A tyrosine-rich loop meets a tryptophan: redesigning a nanobody, swap by swap

The most distinctive residue at this site is a tryptophan on one of the target's helices. An arginine sits next to it in the chain, a glutamate waits on a nearby strand, and beyond them lies a run of valines and prolines with aspartates among them. A binder here has to cover a greasy surface and still satisfy the charged and polar groups scattered through it.

The target is an ABM domain-containing protein from Pseudonocardia, and the binder is a nanobody, a single antibody domain that binds mostly through three loops, the CDRs.

Target: MTTARKPDHSGKLVIAGPVHIDPRQRRAFVDAHKDLITAARAFRGCLDIAVTPDLVDPARVYLFELWESDERLQAWRAMAPVPVDVPPVVRDEVQLHRISASGSPF

Starting design: QVQLQESGGGLVQAGGSLRLSCTVSGRTFDDDTGGWFRQAAGKGREFVAAMRVSRDKTYHTDSVKGRFTISKDSAKNTMYLQMNSLKPEDTAVYYCAHAEYGYRVYLYSSYDNWGQGTQVTVSS

Backbone model:
Amino acid sequence: MTTARKPDHSGKLVIAGPVHIDPRQRRAFVDAHKDLITAARAFRGCLDIAVTPDLVDPARVYLFELWESDERLQAWRAMAPVPVDVPPVVRDEVQLHRISASGSPF
Amino acid sequence: QVQLQESGGGLVQAGGSLRLSCTVSGRTFDDDTGGWFRQAAGKGREFVAAMRVSRDKTYHTDSVKGRFTISKDSAKNTMYLQMNSLKPEDTAVYYCAHAEYGYRVYLYSSYDNWGQGTQVTVSS
């Protein structure tokens, strides 16, 4: 039996990384994502989403999305609401990661 | 394969206007997101404006609202940034950008393809 895996749309995806905002506008930045988060959590294939202010660095917000597959992420991207009135982003280090395996951390 | 080319930059006095153009080859803008970013010397790329073509929606950063307008000419496969009431702080290299289905339009990491940039210099 061939054990070769066919790479099509089978693997989970993580979109994650920090952004940096003027500390005085960080709350407004986070709040601007409420509708996006609400819609994403109701969308089939979104396994998790968060926009989280950093406890230590007041300029830092961490973005996280976990998707069931490429196909579900593409479907979401076609219809996702766009946040409005978003304060300027000073630095953007968000990346897409393709998950090779998932399991218990221990 | 998507290629973007900016044009229309230059030197202008404060209060003046410029229109930047971004011509797309290899793809149309029908369902895509197009954007403009700028980079002043020594700084990162800053979001300026974006449009979701299929949704007839545009987005502008606060500092350019009422002064800059993003638009498109589908027949020419070209996106525009009309810049009015220019200020010295608008001085930067302006880049056009393209993404399939981008929704976090304000993040440069949302965009897959970029032009080479065109310089805009606003003198006082």

Residues are numbered straight along each chain, not by an antibody scheme. Nothing here was measured: the structures are computed, and the effect of each swap is inferred from how favorably a structure prediction model rates the interface.

The tryptophan is the target's W76. In the starting model, Y103 in the binder's CDR3 packs on it and on L36, R77 and A80, and hydrogen-bonds to E65. R104 forms a salt bridge with E65. Y106 reaches F29, H33, P83 and V86, L107 covers V89, and residues 107 to 109 all meet D92. From CDR2, R52 and Y59 pack on V82, while framework residue K65 pairs with D85. Each trial changes the working design, and a swap is carried forward only if predicted binding improves.

What happens if the tyrosine near the end of CDR3 becomes a proline? The swap is Y108P. Y108 packs on the target's D92 and hydrogen-bonds to its backbone twice over, once through its own backbone and once through its side chain. Predicted binding is improved, and P108 joins the working design. The proline keeps only the packing on D92, while R55 gains a hydrogen bond to the backbone of M79. The contact list alone doesn't account for the gain; a stiffer loop, which proline tends to give, is one possible reason.

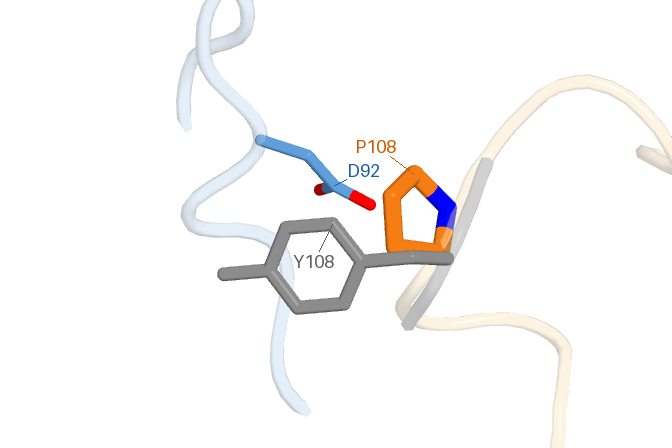
Close-up of Y108P beside target residue D92, with the old side chain in gray, the new one in orange and the target in blue. The close-ups each come from a single predicted structure, whose polar contacts are dashed; a bond that most other predictions lack is treated as absent in the text.

Would a long, positive side chain suit the neighboring position, so close to an acid? Trial two makes the swap S109R. S109 hydrogen-bonds to D92 through both its backbone and its side chain, and packs on V94. Predicted binding is strongly reduced. R109 keeps the backbone bond, adds one from its side chain to the backbone of D92, and also touches E93 and V94. More contacts don't mean a better design here, perhaps because the bulky arginine fits poorly where a small serine sat.

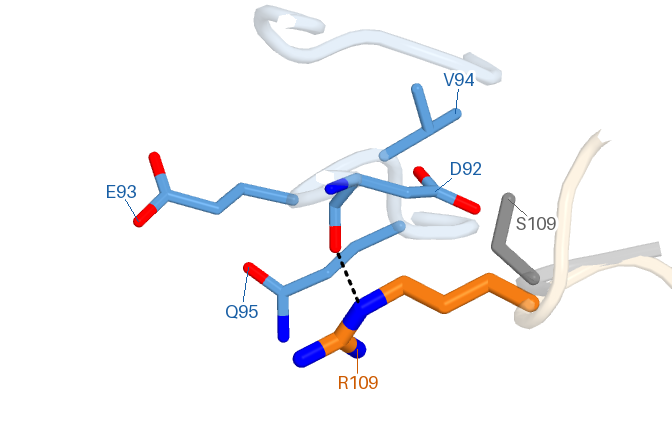
Close-up of S109R with target residues D92, E93, V94 and Q95.

Does the residue facing W76 need to be aromatic, or is any greasy side chain enough? The swap is Y103L, replacing a tyrosine that packs on L36, W76, R77 and A80 and hydrogen-bonds to E65. Predicted binding is strongly reduced. L103 still packs on W76 and A80, but the contacts with L36, R77 and E65 are gone. Leucine has neither a ring nor a hydroxyl, which probably explains much of the drop.

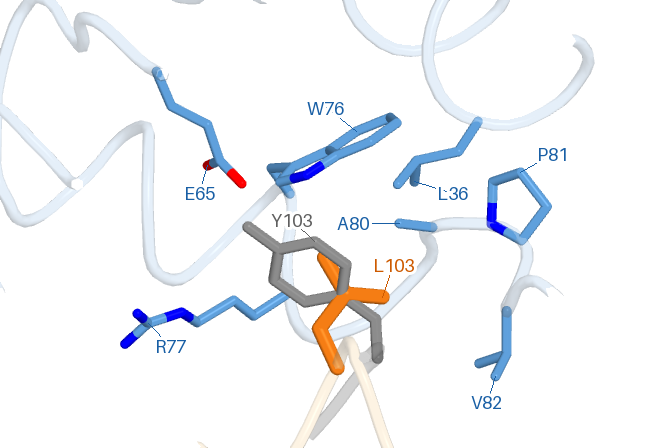
Close-up of Y103L with target residues L36, E65, W76, R77, A80, P81 and V82.

Can CDR3 tolerate smaller or more polar side chains at several places at once? This trial combines Y103T/Y106Q/L107V. Y103 has the contacts just described, Y106 packs on F29, H33, P83 and V86 and hydrogen-bonds to H33, and L107 packs on V89 and D92. Predicted binding is strongly reduced, and the model no longer places any of the three new residues with confidence. The set gives up two aromatic rings, a likely cost, but the trial can't divide the blame.

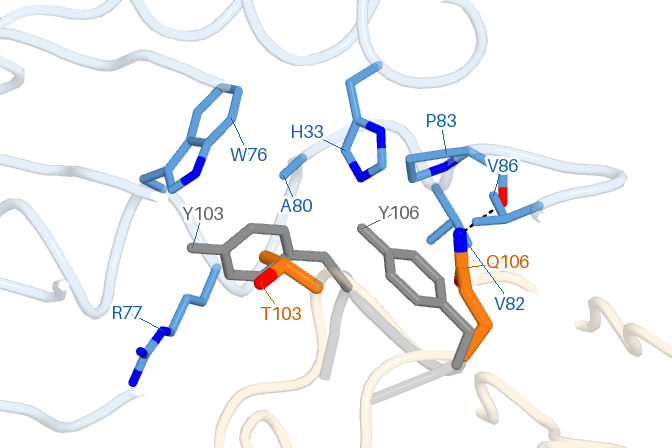
Close-up of Y103T and Y106Q with target residues H33, W76, R77, A80, V82, P83 and V86.

What if position 109 turns greasy, with V94 close by? The swap is S109M, set against a serine that bonds to D92 through backbone and side chain and packs on V94. Predicted binding is strongly reduced, with no reliable placement for M109. Methionine can't replace the hydrogen bond from serine's hydroxyl, and it is also much larger.

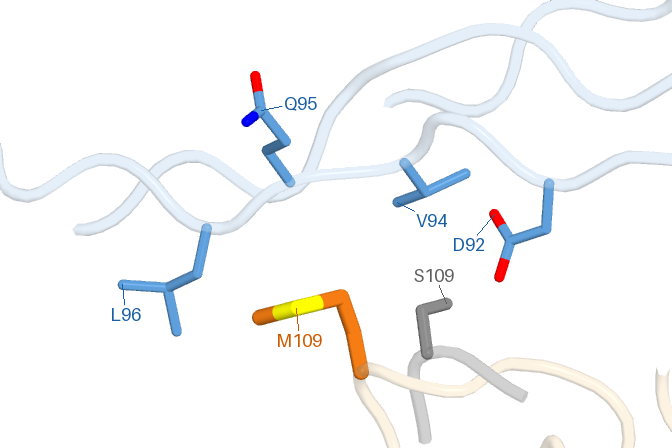
Close-up of S109M with target residues D92, V94, Q95 and L96.

How much does the interface depend on bulk in CDR2 and CDR3 together? Here the swaps are Y59H/Y103S/L107A. Y59 packs on V82 and V84, Y103 covers the W76 region and bonds to E65, and L107 packs on V89 and D92. Predicted binding is strongly reduced, and none of the three positions keeps a dependable pose. All three side chains shrink, so lost surface coverage is a reasonable guess, though no single swap can be singled out.

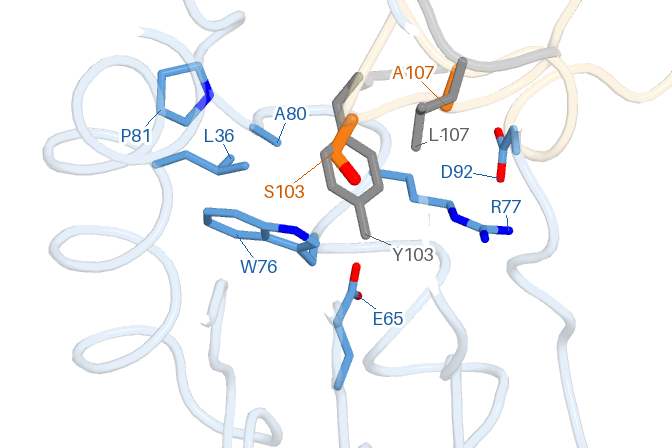
Close-up of Y103S and L107A with target residues L36, E65, W76, R77, A80, P81 and D92.

Is a small side chain with a hydroxyl enough at position 106? The trial is Y106T. The tyrosine packs on F29, H33, P83 and V86 and hydrogen-bonds to H33. Predicted binding is reduced. T106 only grazes V86, and L107 loses its packing on D92. Threonine keeps a hydroxyl but is probably too short to cover the surface the tyrosine ring covered.

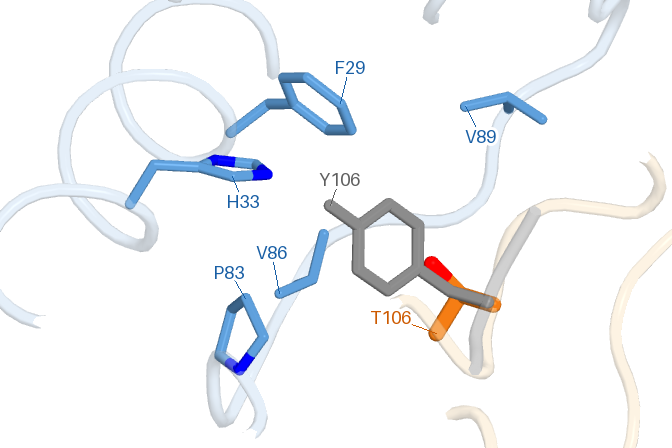
Close-up of Y106T with target residues F29, H33, P83, V86 and V89.

What does the serine hydroxyl at 109 contribute? S109A is a near-minimal test, removing the hydroxyl and little else from a residue that bonds to D92 and touches V94. Predicted binding is strongly reduced, and A109 has no confidently modelled contact. Since alanine adds no bulk, the loss points to the hydroxyl and its hydrogen bond to D92.

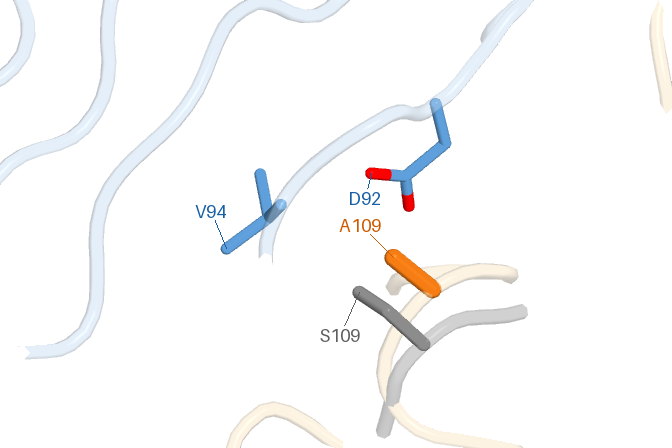
Close-up of S109A with target residues D92 and V94.

Could a positive charge at 107 take advantage of D92? The swap is L107R, in place of a leucine that packs on V89 and D92. Predicted binding is strongly reduced, and the model finds no settled position for R107. The acid next door doesn't rescue it; a likely reason is the cost of putting a charged side chain against greasy V89.

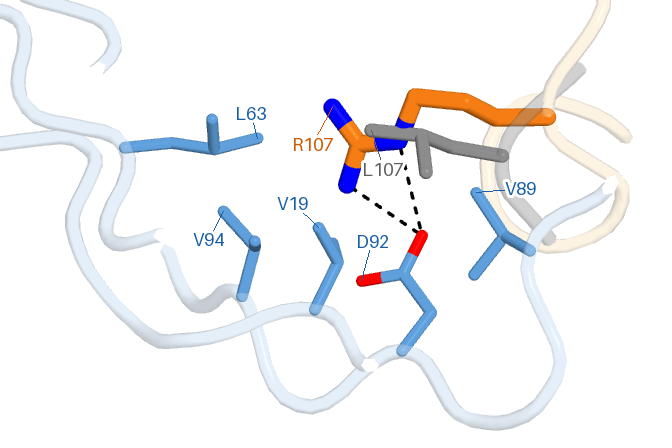
Close-up of L107R with target residues V19, L63, V89, D92 and V94.

If an aromatic ring suits W76, would a larger one suit it too? The trial is Y103W, replacing the tyrosine that packs on L36, W76, R77 and A80 and bonds to E65. Predicted binding is strongly reduced. W103 touches E65, R77 and A80 but no longer packs on L36 or W76. Elsewhere, R52 and R55 lose hydrogen bonds to the backbone of A80 and M79, and K65 loses its salt bridge with D85. The wider ring seems to disturb contacts well beyond its own position.

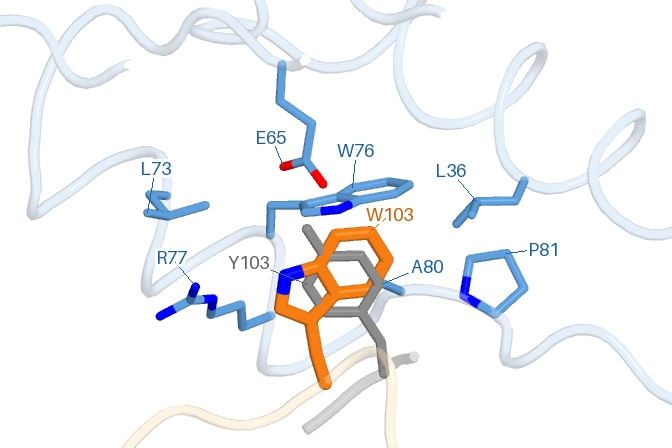
Close-up of Y103W with target residues L36, E65, L73, W76, R77, A80 and P81.

Can the binder trade polar and aromatic side chains for plain greasy ones across its loops? This trial makes F29I/R55L/R104L. The binder's F29, in CDR1, has no steady contact with the target. R55 packs on M79 and hydrogen-bonds to the backbone of A78, M79 and A80, and R104 forms a salt bridge with E65. Predicted binding is improved, and all three swaps are carried forward. L104 now packs on P83, L55 makes only slight contact with A78, and Y103 adds a hydrogen bond to W76 while keeping the one to E65. Y59 and V105 each lose a valine contact. Leucine suits a proline surface better than arginine does, which may help, but the three swaps came together and none can claim the gain.

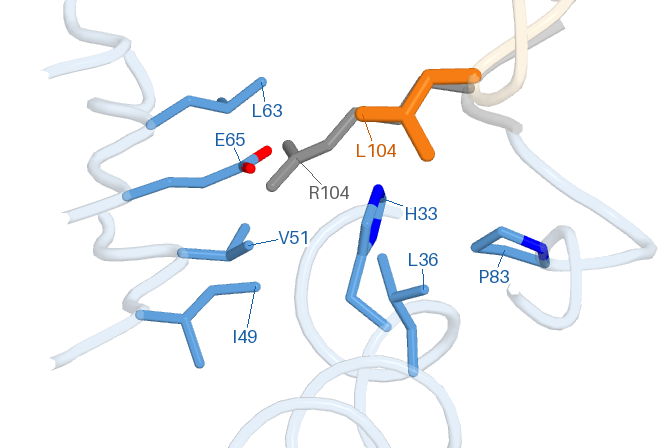
Close-up of R104L with target residues H33, L36, I49, V51, L63, E65 and P83.

Would an arginine at 103 do better by pairing with E65? The swap is Y103R, against a tyrosine that now bonds to both E65 and W76 and packs on L36, W76, R77 and A80. Predicted binding is strongly reduced. R103 packs only on R77, a residue of the same charge, and makes no contact with E65. Repulsion between the two arginines is a probable part of the cost, and a new bond from R52 to the backbone of A78 doesn't offset it.

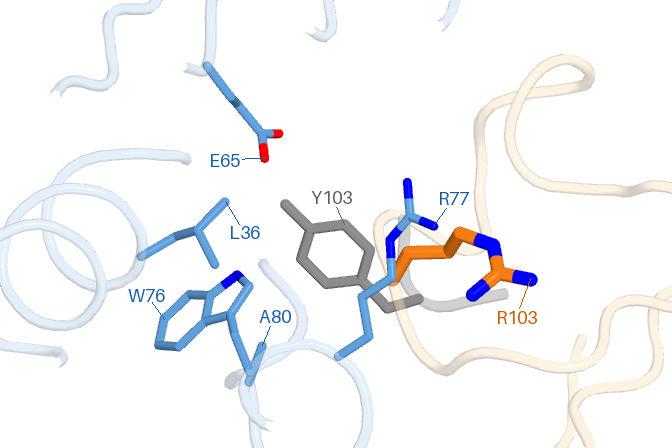
Close-up of Y103R with target residues L36, E65, W76, R77 and A80.

Can flexible, greasy side chains serve CDR2 while a bigger ring sits at 101? The swaps are R52M/L55M/Y101W. R52 hydrogen-bonds to the backbone of R77 and A80 and packs on V82, L55 lightly touches A78, and Y101 packs on Q74 and R77. Predicted binding is reduced. M52 keeps V82 but not the hydrogen bonds, M55 brushes A78 and A80, W101 holds the same two neighbors, and Y59 regains V84. Methionine can't make the bonds arginine made, which is the clearest loss, though the swaps weren't tested separately.

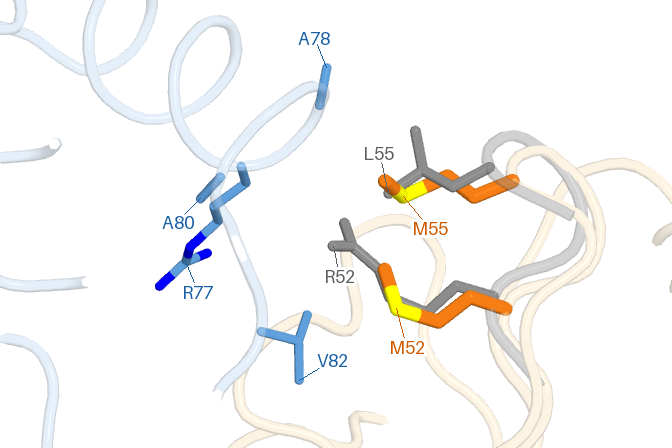
Close-up of R52M and L55M with target residues R77, A78, A80 and V82.

Does position 101 need a ring at all? Y101N puts a small polar side chain where the tyrosine packs on Q74 and R77. Predicted binding is essentially unchanged, so the working design keeps its tyrosine. N101 hydrogen-bonds to Q74 and still packs on R77, while Y59 and Y103 pick up V84 and V82. A polar contact with Q74 seems to make up for the lost ring.

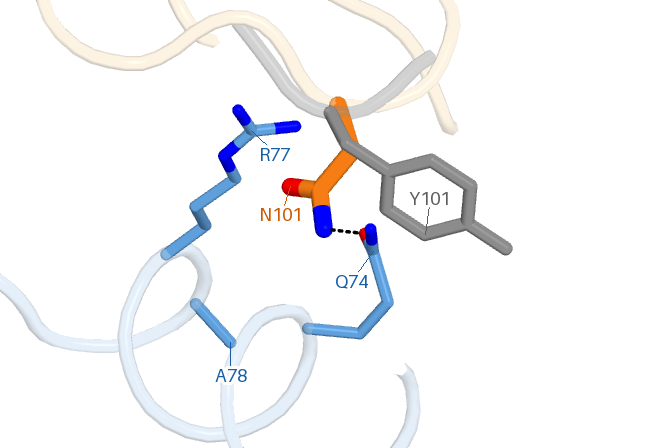
Close-up of Y101N with target residues Q74, R77 and A78.

Would an aromatic at 104 cover more than leucine does? The swap is L104F, and L104 packs on P83. Predicted binding is strongly reduced. F104 leaves P83 for H33 and L36, and L107 now also touches V19. These contacts look respectable on paper, so they don't explain the result; the larger ring may simply crowd its surroundings.

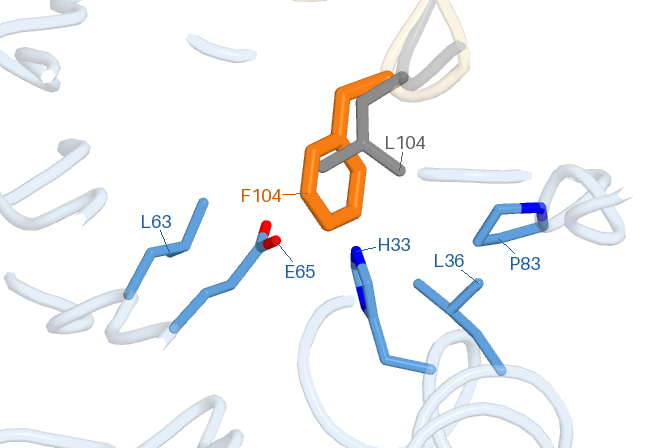
Close-up of L104F with target residues H33, L36, L63, E65 and P83.

What if three contact positions all become purely greasy? This trial joins R52F/Y106F/L107I. R52 bonds to the backbone of R77 and A80 and packs on V82, Y106 covers F29, H33, P83 and V86 with a hydrogen bond to H33, and L107 packs on V89 and D92. Predicted binding is strongly reduced, and the model is unsure where any of the new side chains goes. Phenylalanine can't form the hydrogen bonds of arginine or of tyrosine's hydroxyl, a plausible cost at both positions, but the effects can't be separated.

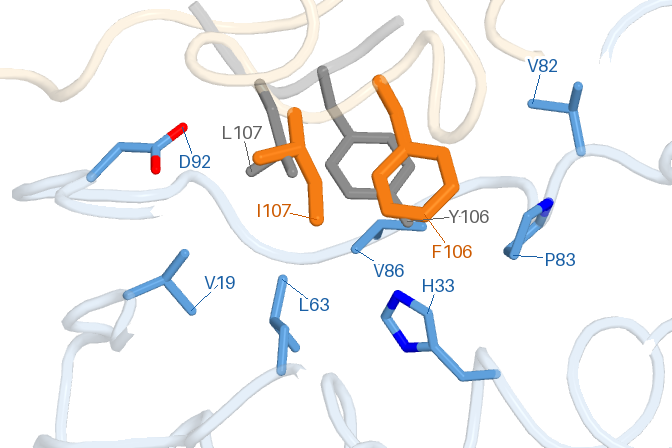
Close-up of Y106F and L107I with target residues V19, H33, L63, V82, P83, V86 and D92.

Can the aromatic residues be reshuffled? The swaps are Y59F/Y106H/S109Y. Y59 packs on V82, Y106 has the contacts just listed, and S109 bonds to D92 and packs on V94. Predicted binding is strongly reduced, with all three residues left without a trustworthy pose. Tyrosine at 109 has a hydroxyl but far more bulk than serine, which may matter, though again the swaps came as a set.

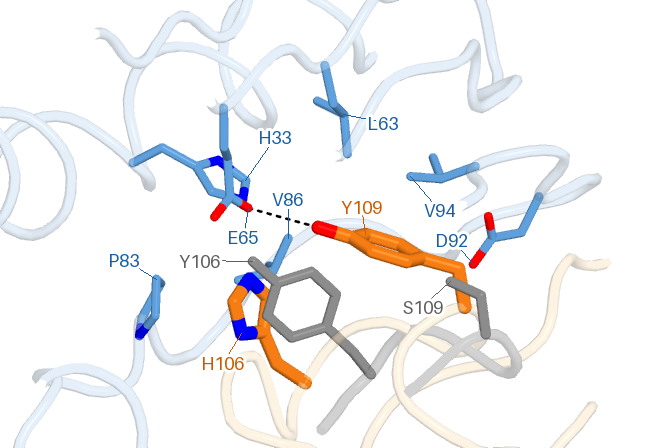
Close-up of Y106H and S109Y with target residues H33, L63, E65, P83, V86, D92 and V94.

Does tryptophan at 103 behave differently now that leucine sits at 104? The swap is again Y103W, against a tyrosine that packs on L36, W76, R77 and A80 and bonds to E65 and W76. Predicted binding is reduced, a milder drop than the same swap gave in the earlier background. This time W103 keeps all four packing partners and bonds to the backbone of P81, and Y106 gains V82. What goes missing is the pair of hydrogen bonds to E65 and W76, the likeliest reason tyrosine is still preferred.

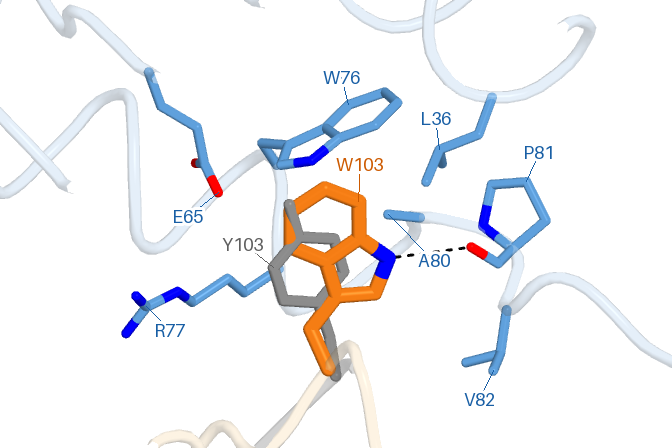
Close-up of Y103W with target residues L36, E65, W76, R77, A80, P81 and V82.

That closes the series. The best design overall carries Y108P and F29I/R55L/R104L, and its predicted binding is much improved over the starting design.

Final design: QVQLQESGGGLVQAGGSLRLSCTVSGRTIDDDTGGWFRQAAGKGREFVAAMRVSLDKTYHTDSVKGRFTISKDSAKNTMYLQMNSLKPEDTAVYYCAHAEYGYLVYLPSSYDNWGQGTQVTVSS

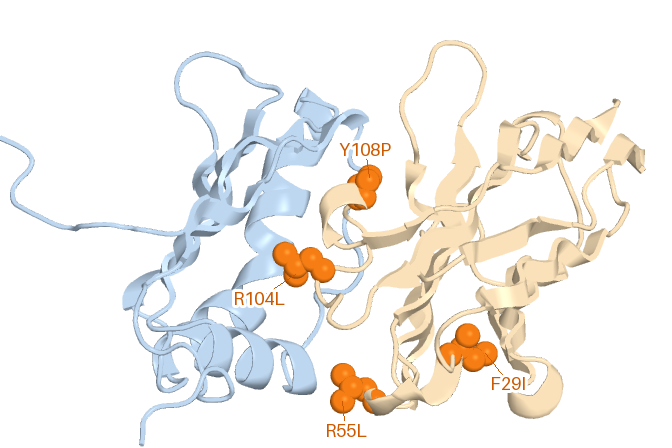
The whole final complex, with the target in pale blue, the binder in pale orange and the side chains that differ from the start shown as orange spheres.

What does this target want from a binder? The predictions favor a CDR3 that does most of the work. Position 103 calls for tyrosine: a ring for W76 and its neighbors, plus a hydroxyl for E65. Leucine, arginine and tryptophan all do worse there. Position 109 calls for something small with a hydroxyl to meet D92; alanine lacks the hydroxyl, and arginine and methionine lack it and add bulk.

Position 106 favors tyrosine over threonine, while glutamine, phenylalanine and histidine were tried only in company. Position 107 favors a greasy side chain over arginine, with leucine the safe choice, since valine, alanine and isoleucine appeared only in losing sets. At 104, leucine against P83 is favored over phenylalanine, and its advantage over arginine rests on a combined trial. Proline is favored over tyrosine at 108, and 101 is forgiving, accepting tyrosine or asparagine about equally.

In CDR2, keeping R52 for its bonds to the target's backbone looks prudent, though it was never tested alone. The things to avoid are charge against the valines, a second arginine beside R77, and extra bulk at 104 or 109. Counting contacts is a poor guide too: some swaps added them and still lost predicted binding.